Designing a minibinder against a Thomasclavelia cocleata 5' nucleotidase

The target is an NT5C-type 5' nucleotidase from Thomasclavelia cocleata, or possibly one domain of that protein.

Target sequence: MKKIRVFVGLEGTLAKFKKIKKIEDIFMDDYFKYICPYESMIEALKELVKEEMDVYIISSVLNERSKDKINKWLDSQIPEIPTEKRIYINYGKSKNTVCHSTYDFLIDNSSNTLSEWKKFGNVIKTVNEDCSEQWDGYKIYCNSDPLQIVASIKAIILETILVYYPI

The site centers on a target helix near the C-terminus, whose nonpolar L147, A151, A155, I157, L158, I161 and L162 lie among polar Q148, K154 and E159. It extends to the target's tail, Y165 to I167, its N-terminal M1, K2 and I4, and the region around E51 and M53.

The starting binder has 73 residues and meets the site with its first two helices.

Starting sequence: MSRREFARAFRSRLRRVKEAAESGSGRAYAKVMSELFRLFRRVRDRAFSGEDGEEEMEEALEELDRLVEKIRQ

The predicted pose of the binder on its target:
Amino acid sequence: MKKIRVFVGLEGTLAKFKKIKKIEDIFMDDYFKYICPYESMIEALKELVKEEMDVYIISSVLNERSKDKINKWLDSQIPEIPTEKRIYINYGKSKNTVCHSTYDFLIDNSSNTLSEWKKFGNVIKTVNEDCSEQWDGYKIYCNSDPLQIVASIKAIILETILVYYPI
Amino acid sequence: MSRREFARAFRSRLRRVKEAAESGSGRAYAKVMSELFRLFRRVRDRAFSGEDGEEEMEEALEELDRLVEKIRQ
């Protein structure tokens, strides 16, 4: 029996894109201290983990320093996802290298990343206030009620699996 | 029944639940979806455990029919 695995992206999915007021803000020492979460997505993932879903975080990173900052952020926001369930992909490498079956679902904001994953697995696009892209597949809204997000993820998984495979 | 027959029957009930959700509350939909997903995982687990998969599938469909009927009320 192939296990259902859910992989969740970071930027634009769990973490809001940083905004800057002026260009010199990027040179301030505290520029990277505050990564604001999508609270509803965080709460939805906590519920999925509580229900014993196999949930991973998957993020593209530039270097070890970026990885360390992301780990600290995840420890504060969703410690329920342990270190062994956090996957870091070198910048420029496709996240789809982790996908092993059609039972692997990627929840992500990047349409390009989703299109690459879709070659091997299944995808769900996250929609947020910065997104204007057209997406004709499954999607969920980052700021929706957490229970609605959980229900949508479950419905998408059910519909996808029931189409492709006998139980 | 066969697994293929079960999947078809389950899919039919899922469709009805989704249609009912369009006219109902989001909270009720979320609760029903949680119960559907639990039933699905239970059948999947037991069908792979070597237990009598046919009996488990029939029991799940009966439970699903009761769930669909509750939505109509």
């Amino acid at each position: 029996m192939k296990k259902i695995r859910v992989f969740v992206g970071l930027e634009g999915t769990l973490a809001k894109f940083k905004k800057i007021k002026k260009i010199e803000d990027i040179f301030m020492d505290d520029y990277f201290k505050y990564i604001c979460p999508y609270e509803s997505m965080i709460e939805a993932l906590k519920e999925l983990v509580k229900e014993e879903m196999d949930v991973y975080i998957i993020s593209s990173v530039l270097n070890e320093r970026s990885k360390d900052k992301i780990n600290k952020w995840l420890d504060s926001q969703i410690p329920e996802i342990p270190t062994e369930k956090r996957i870091y992909i070198n910048y420029g490498k496709s996240k789809n290298t982790v996908c092993h079956s059609t039972y692997d679902f990627l929840i992500d904001n990047s349409s390009n990343t989703l299109s690459e994953w879709k070659k091997f697995g299944n995808v769900i696009k996250t929609v947020n206030e910065d997104c204007s892209e057209q997406w004709d597949g499954y999607k969920i809204y980052c700021n929706s009620d957490p229970l609605q997000i959980v229900a949508s993820i479950k419905a998408i998984i059910l519909e996808t699996i029931l189409v492709y495979y006998p139980i | 029944m066969s697994r293929r027959e079960f999947a078809r029957a389950f899919r039919s009930r899922l469709r009805r639940v989704k249609e009912a959700a369009e006219s109902g509350s989001g909270r009720a939909y979320a609760k029903v979806m949680s119960e559907l997903f639990r039933l699905f995982r239970r059948v999947r687990d037991r069908a792979f455990s070597g237990e009598d998969g046919e009996e488990e599938m029939e029991e799940a469909l009966e439970e699903l029919d009761r769930l669909v009927e509750k939505i109509r009320q």

Every structure and outcome here comes from computation rather than experiment. Each trial mutates the binder and is compared with the template, the best design so far.

Trial 1. M33Q replaces a methionine in binder helix 2 that rests on target A151 and A155. Predicted binding is much weaker, and the mutant cannot be placed on the target with confidence. The two alanines offer no side-chain hydrogen bonds, so a polar amide probably suits them poorly. The starting design remains the template.

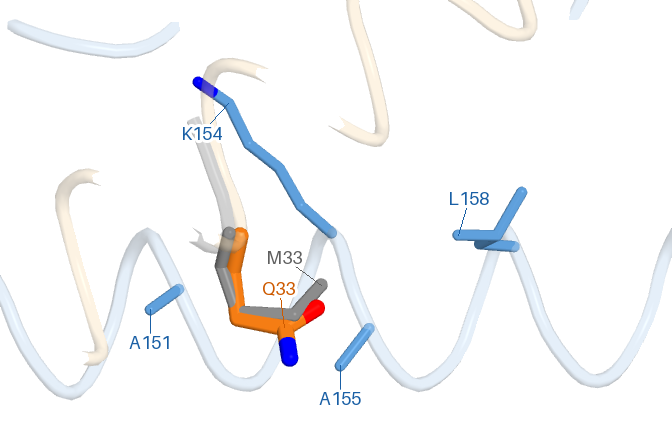
M33Q near target A151, K154, A155 and L158, with the old side chain gray, the new one orange and target residues blue. Only one of the repeated predictions is pictured each time, with dashes for its possible hydrogen bonds; the text goes by what most predictions agree on, which may be fewer bonds.

Trial 2. F10L/R41L changes a phenylalanine touching target L162 and an arginine that lies against target M53 and hydrogen-bonds to the backbone of E51 and E52. The pair is predicted to impair binding and is dropped. Binder L10 still meets target L162, but L41 only grazes target I4, and binder F37 loses target L158. Looser packing may be responsible, though neither mutation can be singled out.

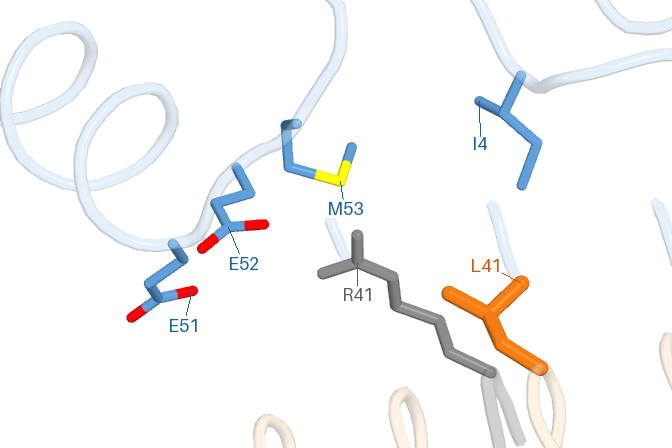
R41L with target I4, E51, E52 and M53.

Trial 3. A30S adds a hydroxyl to a helix 2 alanine that touches target L147. The mutant is expected to be a weaker binder, so alanine stays. The serine hydrogen-bonds to target Q148 in place of the leucine contact. That bond probably does not repay the cost of taking a hydroxyl out of water, and serine also favors helices less than alanine does.

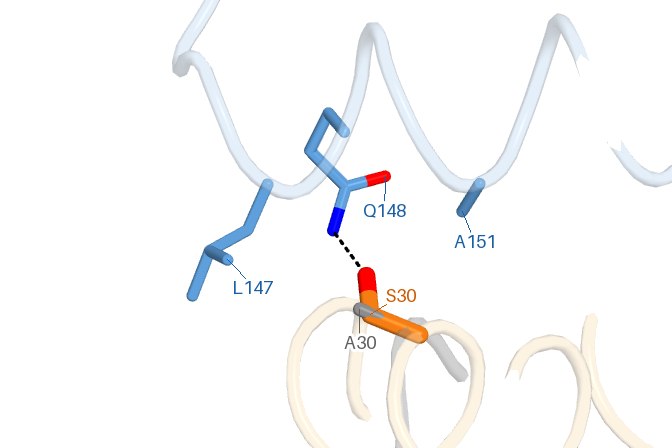
A30S with target L147, Q148 and A151.

Trial 4. A7R/G26V alters a helix 1 alanine that just brushes target L162 and a helix 2 glycine whose backbone hydrogen-bonds to target Q148. Predicted binding is stronger, and this design becomes the template. Binder R7 lies along target L162 and I167 and hydrogen-bonds to the backbone of I161, L162 and Y165, while binder V26 covers target D145, L147 and Q148. Arginine suits the free carbonyls at a helix end, and valine adds surface that glycine lacks. Either or both could explain the gain.

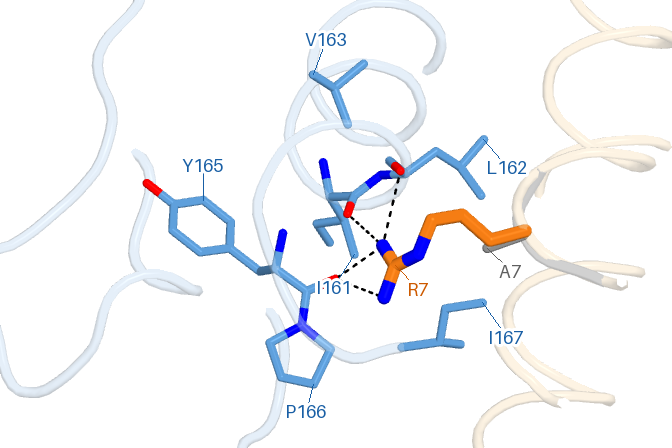
A7R with target I161, L162, V163, Y165, P166 and I167.

Trial 5. R41M replaces the helix 2 arginine that hydrogen-bonds to the backbone of target E51 and E52. The mutation is computed to be favorable and joins A7R/G26V in the template. Methionine gives up those bonds and settles against target I4, while binder R3 gains contact with target Y165, P166 and I167. A flexible nonpolar chain may fit here without the cost of partly burying a charge. The branched leucine of trial 2 hardly reached that isoleucine, although F10L clouds the comparison.

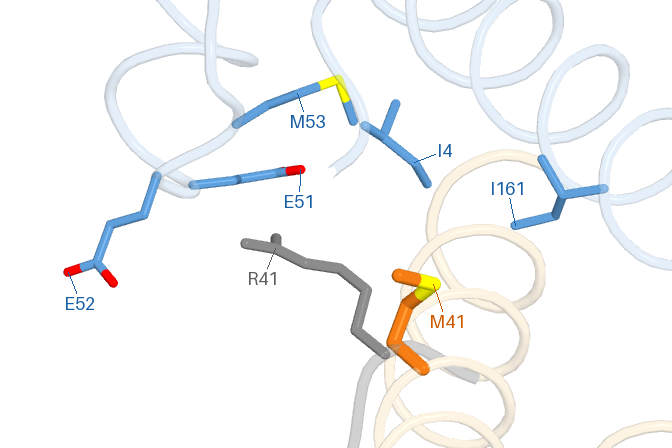
R41M with target I4, E51, E52, M53 and I161.

Trial 6. A30S is applied to the new template, where the alanine still touches target L147. It is predicted to diminish binding and is discarded. This time serine keeps the leucine contact and makes no hydrogen bond to the target. With both serine arrangements unfavorable, the likely problem is a polar group beside a nonpolar surface, or a less stable helix.

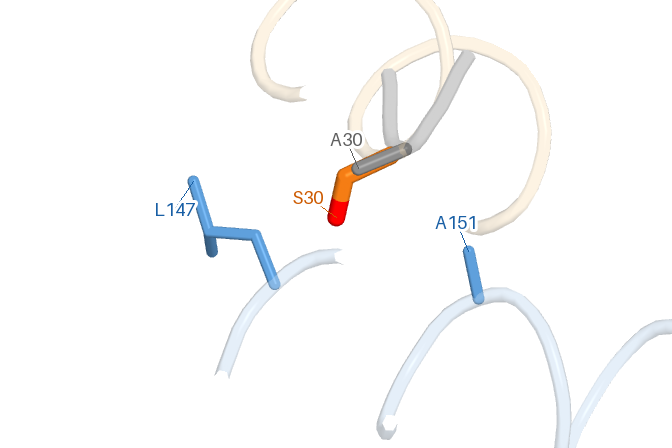
A30S with target L147 and A151.

Trial 7. L14H changes a helix 1 leucine that sits against target L158 and E159. The result is expected to be a far weaker binder, and the template is unchanged. Histidine touches target L158 and L162, while binder R3 and F6 both lose target Y165. A flat, polar ring probably fits this leucine-rich surface poorly and may shift the helix.

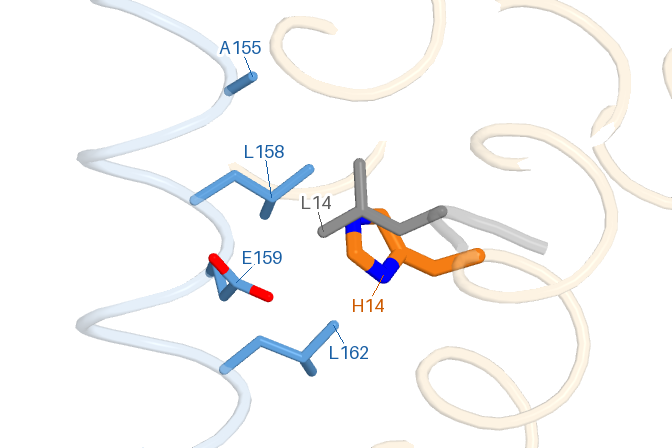
L14H with target A155, L158, E159 and L162.

Trial 8. R4Q replaces an arginine near the start of binder helix 1 that leans on target I167. Predicted binding is weaker, so arginine is kept. Glutamine finds no lasting contact, and neighboring binder R3 lets go of the target's tail. Arginine's length, or its charge near the target's terminal carboxylate, may help hold this end in place.

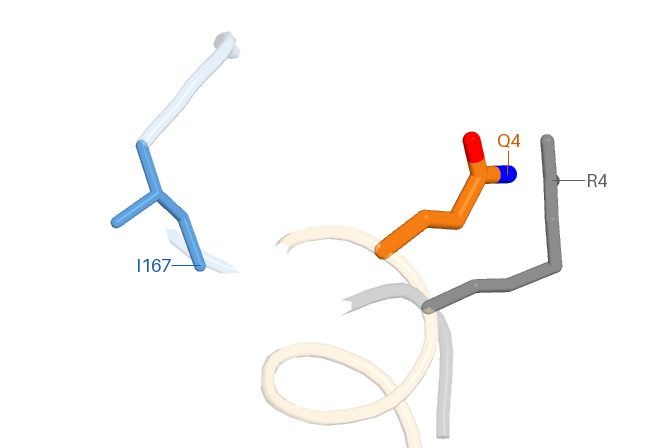
R4Q with target I167.

Trial 9. L14V shortens the binder leucine that contacts target L158 and E159. This is predicted to impair binding severely and is not retained. Valine loses both partners and touches only target L162, and binder R3 leaves the target's tail. Taken with histidine, this suggests that position 14 needs leucine's reach and shape as well as its nonpolar character.

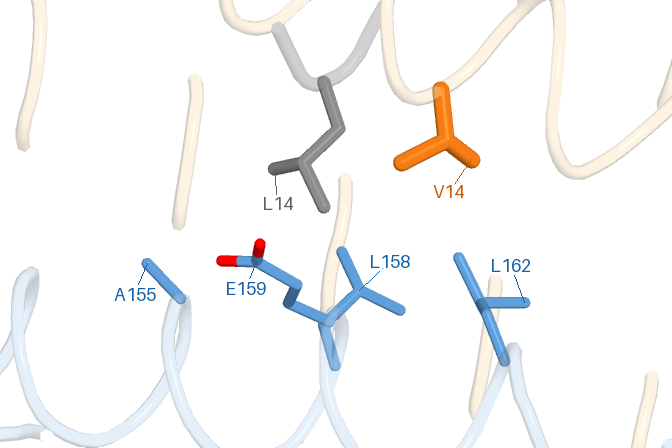
L14V with target A155, L158, E159 and L162.

Trial 10. R4M puts methionine in place of the binder arginine that touches target I167. The change is computed to be unfavorable, and the template stands. Methionine has no stable target contact, and binder R3 loses target Y165 and P166, although binder R7 gains backbone hydrogen bonds. Since neither a polar nor a nonpolar neutral chain substitutes, arginine's charge or extra reach probably matters.

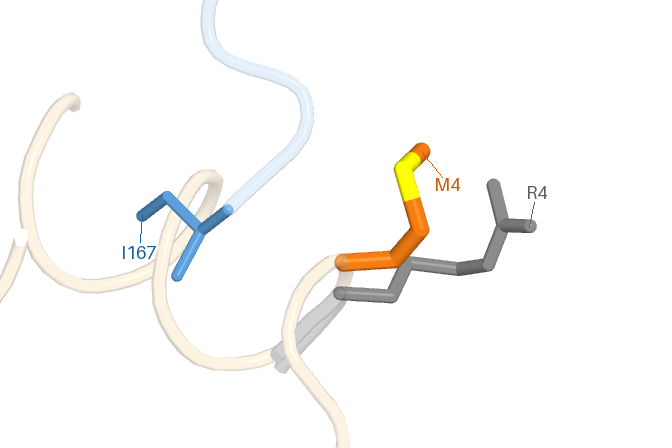
R4M with target I167.

Trial 11. A30S/M33Q changes the binder alanine on target L147 and the methionine on target A151 and A155. Predicted binding is much weaker, and neither mutation is carried forward. Both new residues keep their predecessors' partners, so touching the same surface is evidently not enough when its chemistry is mismatched. Judging by the single mutations, glutamine probably accounts for more of the loss.

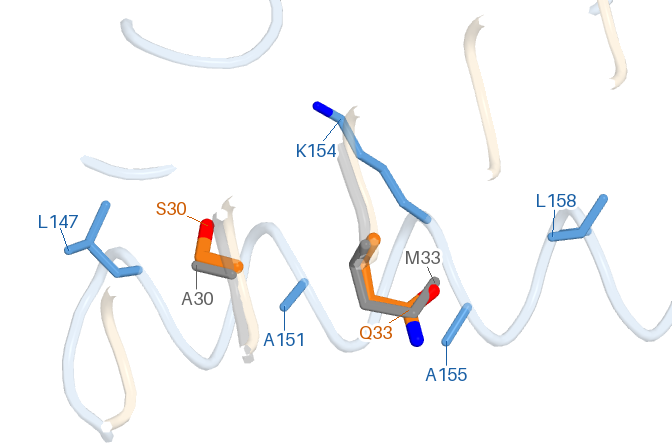
M33Q and A30S with target L147, A151, K154, A155 and L158.

Trial 12. F40A removes a helix 2 ring that contacts target L158, I161, L162 and Y165. It is predicted to diminish binding sharply, so phenylalanine stays. Alanine makes only a backbone hydrogen bond to target Y165, and binder F10 loses target L158. The ring likely fills a hydrophobic hollow that a methyl group leaves empty.

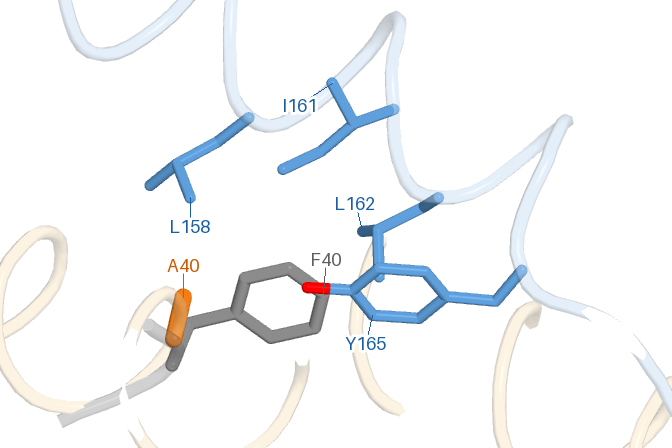
F40A with target L158, I161, L162 and Y165.

Trial 13. L14H/F40Y changes the binder leucine on target L158 and E159 and the phenylalanine on target L158, I161, L162 and Y165. The double mutant is expected to be a weaker binder and is set aside. Histidine meets target L158 and L162, and tyrosine keeps the ring's partners except Y165. The loss is smaller than with L14H alone, so tyrosine may partly compensate, but the contacts do not show how, and F40Y is not tested alone.

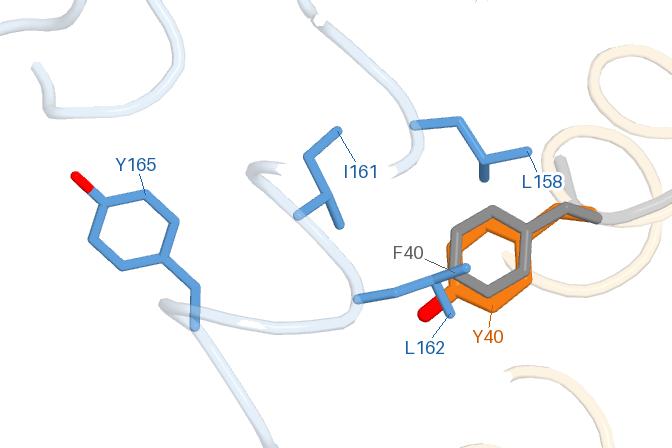
F40Y with target L158, I161, L162 and Y165.

Trial 14. R3S/V26G shrinks a binder arginine lying along target Y165, P166 and I167 and the valine covering target D145, L147 and Q148. The pair is computed to be highly unfavorable and is dropped. Serine barely reaches target I167, and glycine only skims target Q148. Both ends of the interface lose coverage, which probably explains the result, but their shares cannot be separated.

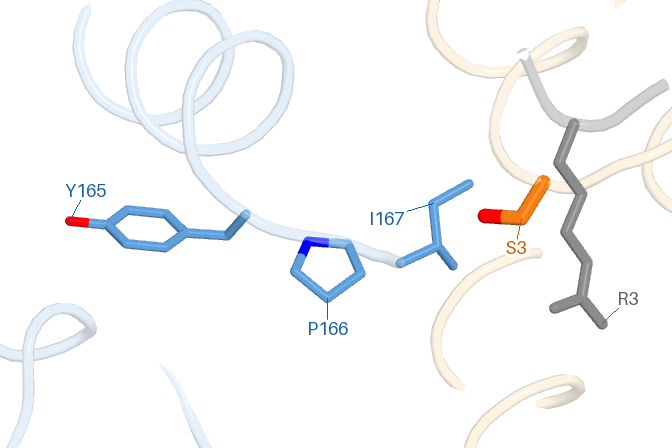
R3S with target Y165, P166 and I167.

Trial 15. A30S/F48S replaces the binder alanine on target L147 and a helix 2 phenylalanine touching target M1 and P166. Predicted binding is weaker, leaving the template as it is. Binder S30 keeps target L147, while S48 keeps target M1 but loses P166. A30S alone is similarly unfavorable, so this trial does not establish that position 48 needs a ring.

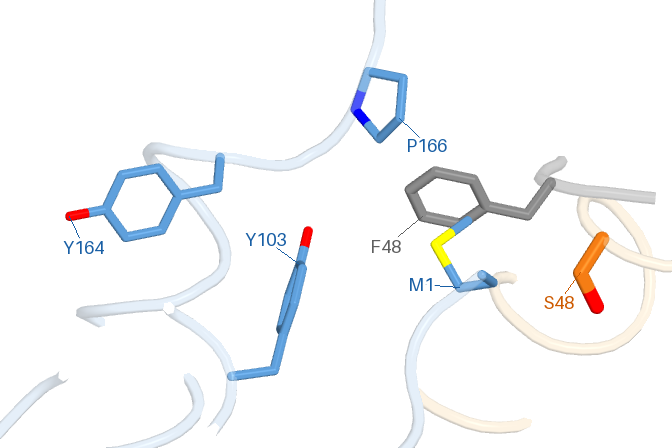
F48S with target M1, Y103, Y164 and P166.

Trial 16. K18V/M33Q alters a helix 1 lysine that forms a salt bridge with target E159 and the methionine over target A151 and A155. Together they are predicted to impair binding greatly, and both are discarded. Valine has no persistent target contact, while glutamine stays on the alanines. M33Q is highly unfavorable in its other trials too, so the value of the salt bridge remains unknown.

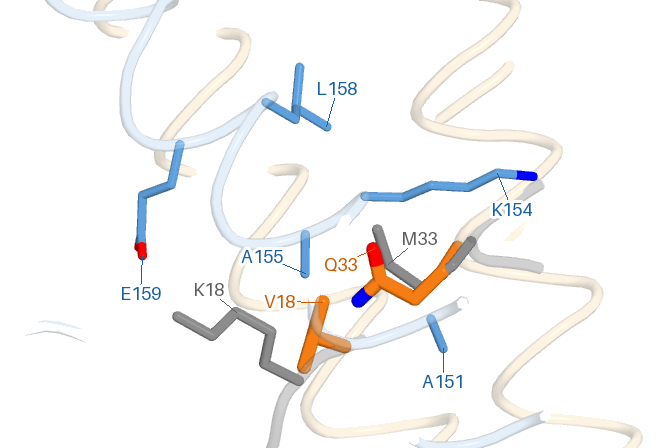
M33Q and K18V with target A151, K154, A155, L158 and E159.

Trial 17. R11D reverses the charge of a helix 1 arginine that rests against target L162. The mutant is expected to be a much weaker binder, so arginine remains. The short aspartate scarcely touches the leucine. It lacks arginine's long aliphatic stem, and repulsion from nearby target E159 may add to the penalty.

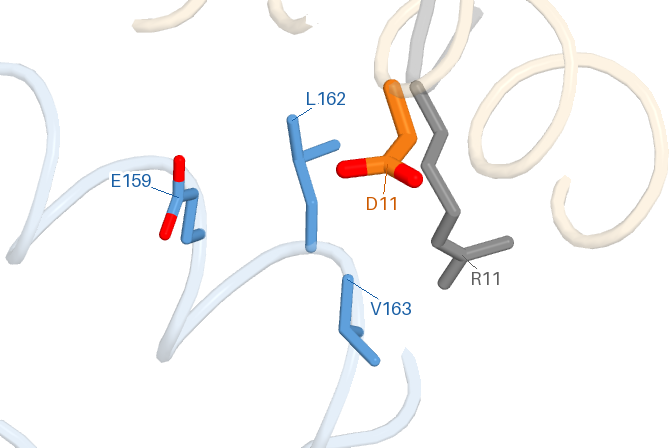
R11D with target E159, L162 and V163.

Trial 18. F37L replaces a helix 2 phenylalanine set among target M53, K154, I157 and L158. Predicted binding is far weaker, and the mutation is not kept. Leucine retains target I157 and L158 and gains I4, but loses M53 and K154. The broad ring probably spans this pocket in a way that a smaller, branched chain cannot.

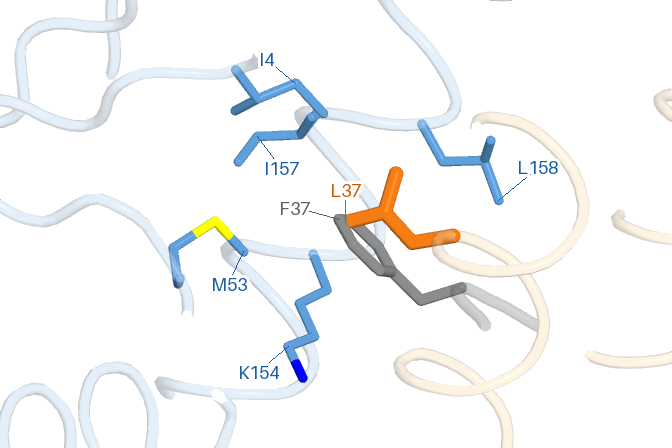
F37L with target I4, M53, K154, I157 and L158.

The best design overall comes from trial 5 and carries A7R/G26V/R41M. Its predicted binding is much stronger than that of the starting design, and its interface is modelled with confidence.

Final sequence: MSRREFRRAFRSRLRRVKEAAESGSVRAYAKVMSELFRLFMRVRDRAFSGEDGEEEMEEALEELDRLVEKIRQ

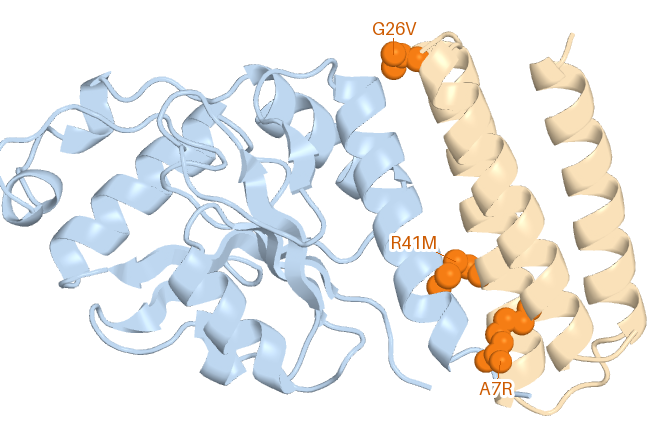
The whole final complex, with the target pale blue, the binder pale orange and side chains that differ from the start as orange spheres.

The predictions favor a well-filled nonpolar core along the target helix. On the binder, this means leucine at 14 against target L158 and E159, methionine at 33 over target A151 and A155, phenylalanine at 37 between target M53 and the helix, and an aromatic ring at 40 against target L158, I161 and L162. Alanine is preferred to serine at 30, beside target L147, and methionine to arginine at 41, near target I4.

Around that core, the predictions favor binder arginines at 4, by target I167, and at 11, by target L162. Binder R7 at the end of the target helix and V26 near target L147 are supported as a pair. Binder R3 and K18 make plausible contacts with the target's tail and E159, respectively, but neither is tested alone.

The changes to avoid, by these predictions, are smaller side chains at binder positions 14, 37 and 40, polar ones at 14, 30 and 33, and aspartate at 11. An added hydrogen bond is not expected to make up for lost nonpolar fit in this core.